User: Which surface of the target does this antibody cover?

Advisor: The target is CutA, a bacterial divalent-cation tolerance protein. The antibody's variable domains cover an aromatic strand, neighbouring loops with acidic residues, and parts of the helices. All structures and effects here are predictions, and none comes from a binding measurement.

User: The target sequence is: MSKNNQYGIVMTTTDSQDEAARLAQGLVEQKLAACVQILNITSYYAWEGKIENSPEYLMLIKTNQGCYDDVEQFLTQHHSYDVPEIVQAPIQRGLPAYLQWIDENTR

The starting antibody is: VH: QVQLQQSGPEVVKPGASVKMSCKASGYTFTDYFMHWVRQKPGQGLDWIGYILIVAGVTDYDEKFKGKATLTSDTSTSTAYMELSSLRSEDTAVYYCARSGGFPHRRKPFDYWGQGTLVTVSS VL: DIVMTQSPDSLAVSLGERVTMNCKSSQSPDPYLLLDRLLAWYQQKPGQSPKLLIYWASTRASGVPDRFSGSGSGTDFTLTISSVQAEDVAVYYCQQKPPYVTFGGGTKLEIK

In silico complex, binder last:
């Protein structure tokens, strides 16, 4: 049985592919995430009175709820942004075998 | 043109408080962090803390918690630092400096104020 | 606590000489930490505020002459002045940013 019925996707972004890869490797190696998916995105935001955009990498960090604080701490310690995006969306339902796999690969 | 104009020098007695200002111009004040840095006479640079202007969120180096209080007024584009319970070893020049703005910018302290000299004389 | 150690504490050189100064972070070795994205150099001339020279270990700030260069990775970083000019008399500070903003003790450059 899973050690926790609650699972989530933690999201963060970076403008550096090397940074995204190193964060992903660390999260998986330390069993803070079962999987990290990295996507190319374009971010739009207000800056100096106008709307700017920039290419970034979005990280989808699959983990159990009990790991969130450790994931957040890992990201804040190793992310180069002063205030990185770190948010979690809960996984309300998932394939039971996939959720069990998350449990087996996280702390 | 970016400018950070700090308030003039202060001479105070031990135990007093002082509140200094840093008026920003030439940029969107709410897009940036404002940091404060201490430099004692003949010594190096010592980070005090920051304020994230848009949200009013602050954080401090441990040795300045309870000593320094950072605030801002977005209507006047001015950041403030109050230092309390001053002692002679608090005599220093205090700088404001902006850094990489919200949400994603990461330039370090690219513009600095001219400094405010605080002298604590017994 | 992270300590930034600069060396030498001071140096005196002739005009036109090449100068190298060093900055070492006490951060434990960590393959996931990109310290070079967090490393900056500042110049403080006598009686002036510090000014940003180099950020992200090797990127020159706007208006900084080509004779200034930064290098290094991991925990060891170097600032180089290829041909020292009279106006380069200053104290040079390295800085590491989050999670803690920490300055090195400085390297004083003088002209002999």
């Amino acid at each position: 049985m899973s050690k926790n019925n609650q699972y989530g996707i933690v999201m963060t972004t970076t403008d550096s592919q090397d940074e995204a890869a190193r964060l992903a490797q660390g999260l998986v190696e330390q069993k803070l995430a079962a999987c990290v998916q990295i996507l190319n995105i374009t971010s739009y935001y207000a800056w100096e009175g106008k709307i700017e955009n920039s290419p970034e990498y979005l990280m989808l960090i699959k983990t159990n709820q009990g790991c969130y604080d450790d994931v957040e701490q890992f990201l804040t310690q190793h992310h180069s942004y002063d205030v990185p995006e770190i948010v979690q969306a809960p996984i309300q339902r998932g394939l039971p075998a996939y959720l069990q796999w998350i449990d087996e690969n996280t702390r | 043109q970016v400018q950070l104009q700090q308030s003039g020098p202060e001479v105070v007695k031990p135990g007093a408080s002082v509140k200094m200002s840093c008026k920003a111009s030439g940029y969107t004040f709410t897009d940036y962090f404002m940091h404060w840095v201490r430099q004692k006479p003949g010594q190096g640079l010592d980070w005090i803390g920051y304020i994230l202007i848009v949200a009013g969120v602050t954080d401090y180096d441990e040795k300045f918690k309870g000593k320094a209080t950072l605030t801002s007024d977005t209507s006047t584009s001015t950041a403030y630092m109050e230092l309390s319970s001053l002692r002679s070893e608090d005599t220093a020049v205090y700088y404001c400096a902006r850094s990489g703005g919200f949400p994603h910018r990461r330039k370090p302290f690219d513009y600095w104020g001219q400094g405010t000299l605080v002298t604590v004389s017994s | 606590d992270i300590v930034m150690t600069q060396s030498p504490d001071s140096l005196a050189v002739s005009l036109g000489e090449r100068v190298t100064m060093n900055c070492k972070s006490s951060q434990s070795p960590d393959p996931y930490l990109l310290l070079d994205r967090l490393l900056a150099w500042y110049q403080q001339k006598p009686g002036q505020s510090p000014k940003l020279l180099i950020y992200w270990a090797s990127t020159r700030a706007s208006g900084v002459p080509d004779r200034f260069s930064g290098s290094g990775s991991g925990t060891d970083f170097t600032l180089t002045i290829s041909s020292v000019q009279a106006e380069d008399v200053a104290v040079y500070y390295c800085q590491q940013k989050p999670p803690y903003v920490t300055f090195g003790g400085g390297t004083k450059l003088e002209i002999k």

Numbering runs sequentially along each chain. Antibody residues are marked heavy or light, and the rest are the target's. For the first trial, does heavy Gly100Leu gain or lose affinity?

Advisor: Neither; predicted affinity is conserved, so the start remains the running best. The glycine only grazes Asp82, whereas leucine rests against Trp47, and light Leu34 also reaches Asp18. These added contacts bring no clear benefit.

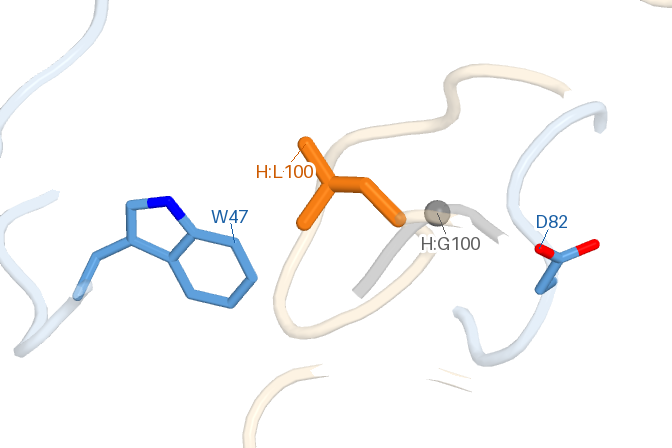
Heavy Gly100Leu near Trp47 and Asp82, with the old side chain gray, the new one orange and target residues blue. These views use one predicted model apiece and draw its polar contacts as dashes; some don't hold up in repeat predictions, and the text doesn't count them.

User: Is heavy Asp31His/light Tyr32Thr beneficial, detrimental or neutral?

Advisor: Detrimental in the prediction, and it is dropped. Heavy Asp31 lies against Trp47 and hydrogen-bonds to the Glu48 backbone. Light Tyr32 covers Gly26, Phe74 and His78 and hydrogen-bonds to Glu29. Threonine is probably too short for that job, but the variant cannot be placed reliably and either change could be responsible.

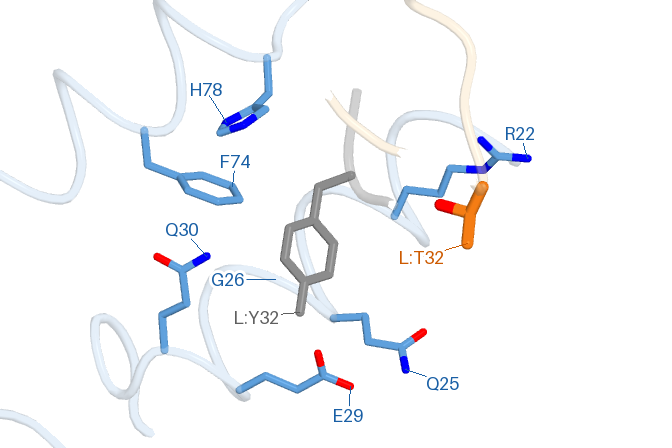
Light Tyr32Thr, laid onto the earlier design's pose, near Gly26, Glu29, Phe74 and His78.

User: Does heavy Tyr32Phe/heavy Gly100Met/heavy Lys107His/light Pro98Gln cost us any binding?

Advisor: No, it is predicted to gain binding and becomes the running best. Heavy Met100 settles against Trp47, light Gln98 adds a hydrogen bond to the Gln77 backbone, and heavy His107 just brushes Asp82. Heavy Phe32 stays on Trp47 but lacks the hydroxyl that bonded to Glu48, and heavy Thr28 also loses a bond there. The new contacts may outweigh those losses, though no single change can take the credit.

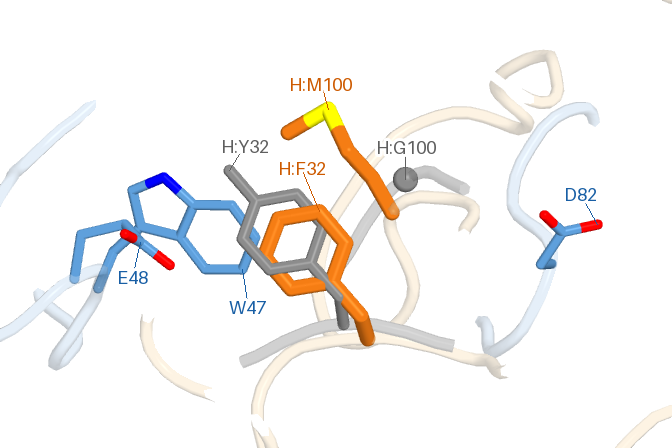
Heavy Tyr32Phe and heavy Gly100Met near Trp47, Glu48 and Asp82.

User: Would heavy Phe102Pro loosen the grip?

Advisor: No, the modelled grip tightens, and the change is kept. Both residues sit against Val83, so contacts do not explain the gain. Proline restricts the backbone and may steady the third heavy-chain loop while still offering a nonpolar surface.

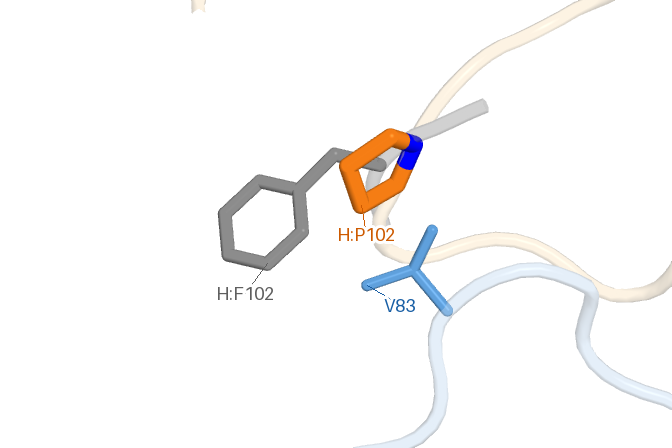
Heavy Phe102Pro beside Val83.

User: Does heavy Leu52Val/heavy Arg106His/light Tyr32Arg leave affinity intact?

Advisor: No, predicted affinity drops, so the running best stands. Heavy His106 keeps the backbone bond to Ser80 but replaces arginine's salt bridge to Asp82 with a hydrogen bond. Light Arg32 only skims the helix, giving up tyrosine's fit against Gly26, Phe74 and His78. Bonds from light Asp30 to His78 and light Gln98 to Gln77 also disappear. Heavy position 52 hardly reaches Val83 either way, so the other two changes are likelier causes.

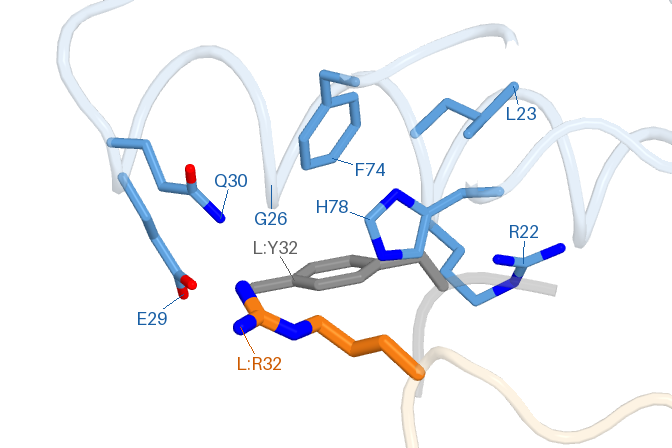
Light Tyr32Arg near Arg22, Gly26, Glu29, Phe74 and His78.

User: What does light Leu34Asp/light Arg37Gly do to binding?

Advisor: It strengthens predicted binding, and both changes carry forward. Light Leu34 lies against Arg22, which aspartate only grazes. Light Arg37 pairs with Asp15 in the starting design but has no lasting contact by now, and neither does glycine. A negative charge near Arg22 might help, but the contacts offer no clear explanation.

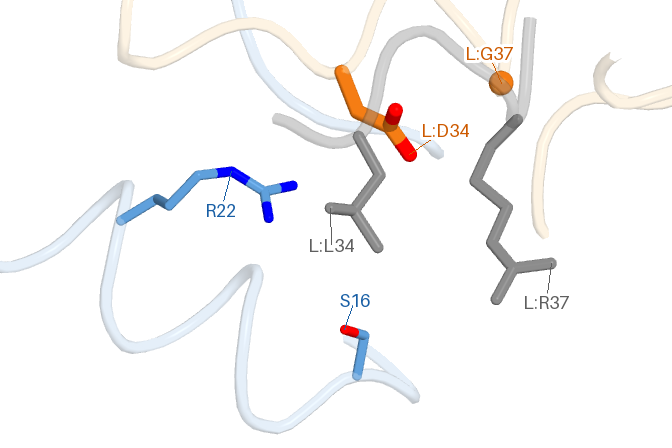
Light Leu34Asp and light Arg37Gly near Ser16 and Arg22.

User: Does heavy Phe32Tyr/light Pro29Asp/light Tyr100Ile gain or lose affinity?

Advisor: It gains computed affinity and becomes the running best. Heavy Tyr32 keeps the ring on Trp47 and restores the hydrogen bond to Glu48. That is a plausible contribution, but the two light changes, which make no persistent target contact before or after, could act indirectly.

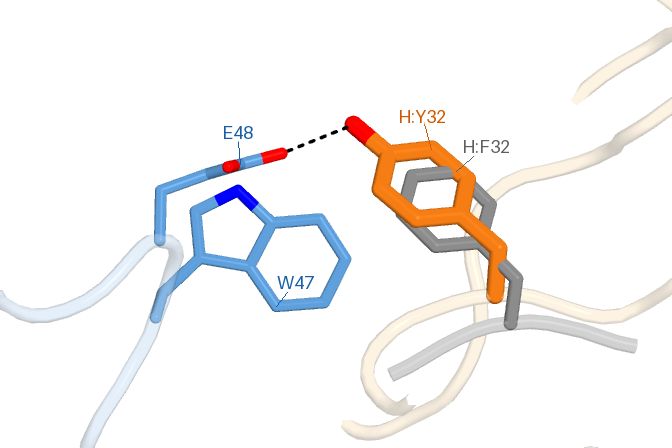
Heavy Phe32Tyr beside Trp47 and Glu48.

User: How would you label heavy Asp31Pro/heavy Pro103Arg?

Advisor: Strongly detrimental by prediction, so it is discarded. Heavy Arg103 stays on Tyr45 and adds a salt bridge to Glu56. Heavy Pro31 still meets Trp47, but aspartate's bond to the Glu48 backbone is gone, as are heavy Thr28's bonds to Glu48. Neither the new salt bridge nor removing a negative charge near Glu48 compensates. Moving prolines in and out may distort both loops.

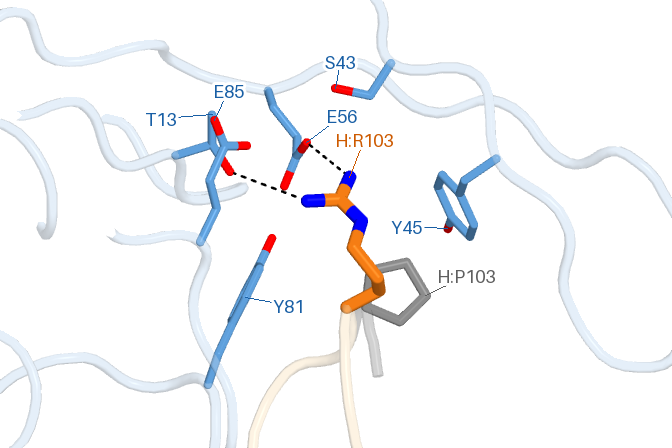
Heavy Pro103Arg near Tyr45, Glu56 and Tyr81.

User: Is there a binding cost to heavy Gly101Ile/light Asp34Leu?

Advisor: Yes, much of the predicted binding is lost, and neither change is kept. Heavy Gly101 and light Asp34 only brush Trp47 and Arg22, respectively, and the variant has no dependable placement. Earlier designs accommodate light Leu34, so I suspect the branched isoleucine crowds the heavy loop, though that is not tested alone.

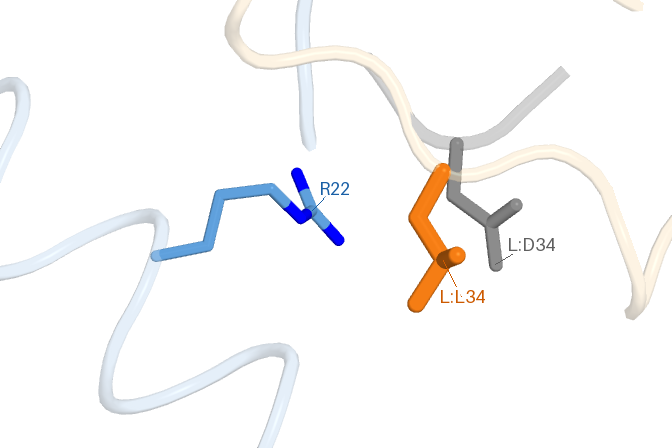
Light Asp34Leu beside Arg22.

User: Would heavy Thr28His/heavy Phe33Met/heavy Pro103Phe/heavy Arg105Asn lose grip on the target?

Advisor: Yes, the modelled grip loosens sharply, and the set is rejected. Heavy His28 still bonds to Glu48, and heavy Met33 still meets Asp82. However, heavy Phe103 lies on Val83 where proline lay on Tyr45. Heavy Asn105 trades arginine's salt bridge to Asp15 and contacts with Ser80 and Tyr81 for a backbone bond to Asp82. Heavy His104 leaves Trp47, and heavy Arg106 loses its bonds to His79 and Ser80. The third heavy loop appears to shift into a poorer fit despite forming some new bonds.

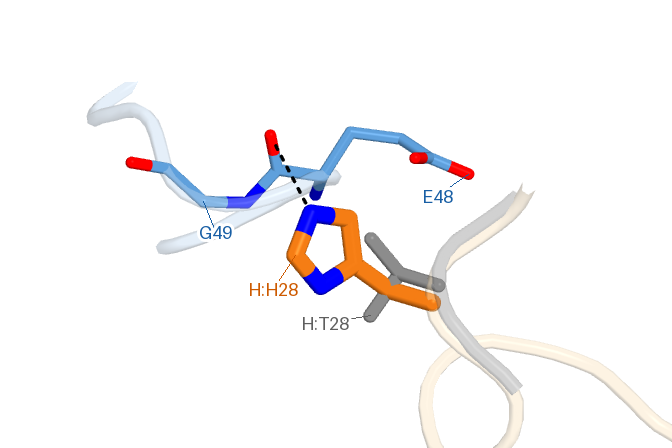
Heavy Thr28His near Glu48 and Gly49.

User: Is affinity intact with heavy Met100Gly?

Advisor: No, predicted affinity falls, so methionine stays. It rests against Trp47, while glycine scarcely reaches Trp47 or Asp82. This single change shows that methionine helps here. Leucine also reaches Trp47 in the starting design without a gain, so side-chain shape or the surrounding residues probably matter too.

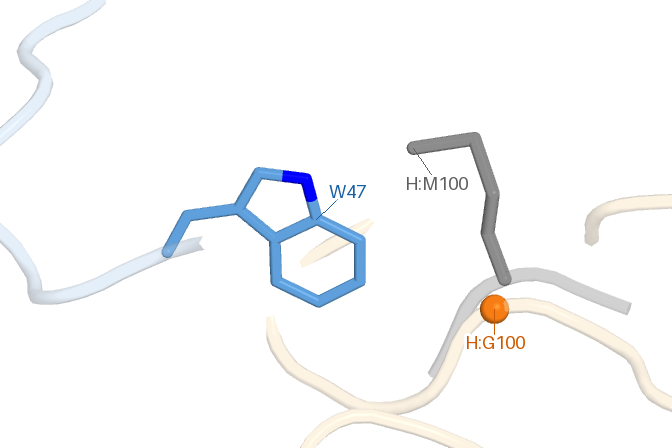
Heavy Met100Gly beside Trp47.

User: What happens to binding with heavy His104Pro?

Advisor: Predicted binding weakens greatly, so histidine is retained. It hydrogen-bonds to Tyr45 and lies against Trp47. Proline touches Tyr45, Glu56 and Tyr81 but cannot make that side-chain bond, and heavy Arg105 and Arg106 lose interactions with Ser80. The lost bond and an altered loop shape may both contribute.

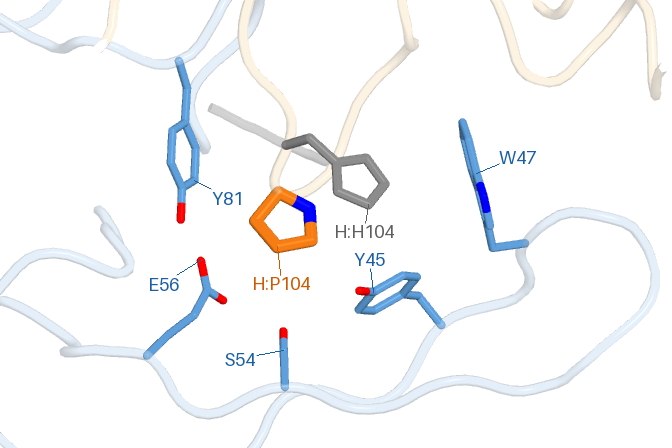
Heavy His104Pro near Tyr45, Trp47, Glu56 and Tyr81.

User: Does heavy Pro103Tyr/heavy Arg106Lys/light Tyr32Lys gain or lose affinity?

Advisor: It is expected to lose a great deal and is set aside. With no trustworthy pose, only the old contacts can guide us. Heavy Pro103 sits on Tyr45, light Tyr32 spans the helices, and heavy Arg106 bonds to the backbone from His79 to Tyr81 while pairing with Asp82. Lysine keeps arginine's charge but lacks its broad hydrogen-bonding group. Any of the three could contribute.

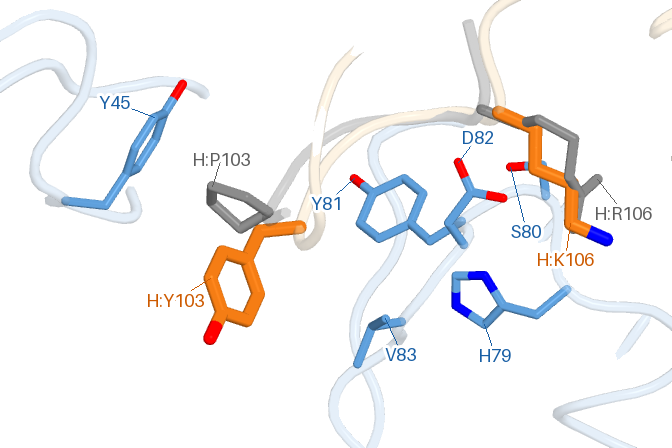
Heavy Arg106Lys and heavy Pro103Tyr near Tyr45, His79, Ser80, Tyr81 and Asp82.

User: Which label fits heavy Gly101Tyr/heavy Arg106Lys/light Leu33Tyr?

Advisor: Severely detrimental as computed, so the running best holds. Again there is no reliable pose. The variant enlarges heavy Gly101 beside Trp47, replaces light Leu33 against His78, and disturbs heavy Arg106's network. Crowding and lost hydrogen bonds are both plausible, but cannot be separated.

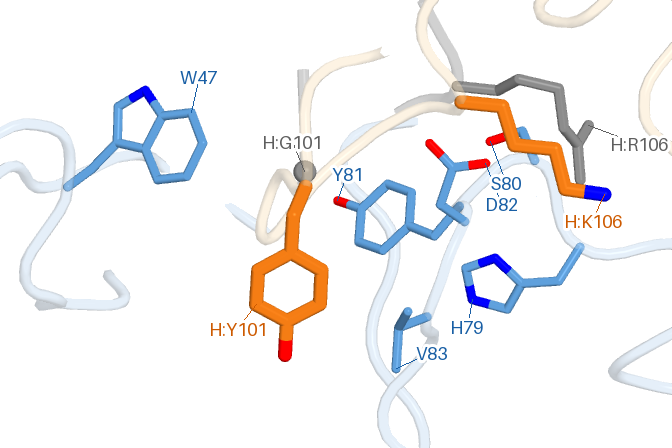
Heavy Arg106Lys and heavy Gly101Tyr near Trp47, Ser80, Tyr81 and Asp82.

User: Which design is best overall?

Advisor: The one from the seventh trial, predicted to bind far better than the start, with moderate confidence in its interface. It carries heavy Gly100Met/Phe102Pro/Lys107His and light Pro29Asp/Leu34Asp/Arg37Gly/Pro98Gln/Tyr100Ile.

Its sequence is: VH: QVQLQQSGPEVVKPGASVKMSCKASGYTFTDYFMHWVRQKPGQGLDWIGYILIVAGVTDYDEKFKGKATLTSDTSTSTAYMELSSLRSEDTAVYYCARSMGPPHRRHPFDYWGQGTLVTVSS VL: DIVMTQSPDSLAVSLGERVTMNCKSSQSDDPYLDLDGLLAWYQQKPGQSPKLLIYWASTRASGVPDRFSGSGSGTDFTLTISSVQAEDVAVYYCQQKQPIVTFGGGTKLEIK

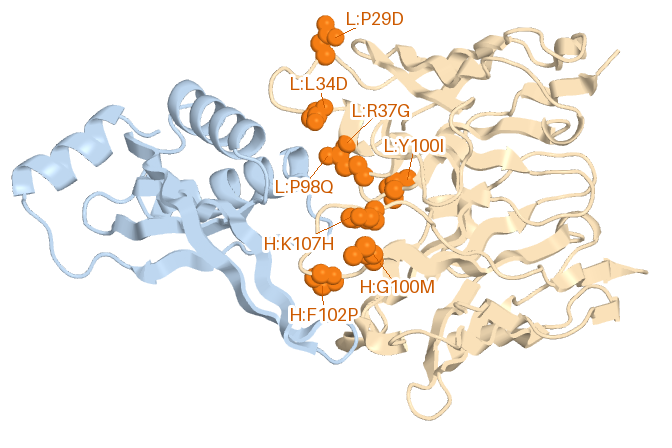
The final complex, with the target pale blue, the antibody pale orange and side chains that differ from the start as orange spheres.

User: What does this target want from a binder?

Advisor: The predictions favor covering Tyr45 and Trp47 with heavy Met100, Pro103 and His104, and placing compact heavy Pro102 against Val83. Single changes support heavy positions 100, 102 and 104; the remaining advice rests on contacts and combined changes.

Glu48 takes hydrogen bonds from heavy Thr28, Asp31 and Tyr32. The acidic loops suit positive side chains: heavy Arg105 at Asp15, and heavy Arg106 and light Lys97 at Asp82. On the helices, the predictions favor aromatic light Tyr32, nonpolar light Leu33 and the hydrogen-bonding light Asp30 and Gln98.

They disfavor glycine at heavy 100 and proline at heavy 104. More tentatively, avoid adding bulk at heavy 101 or 103 and replacing heavy Arg106 or light Tyr32. A new contact seems worth little if it disrupts the loops that hold the others in place.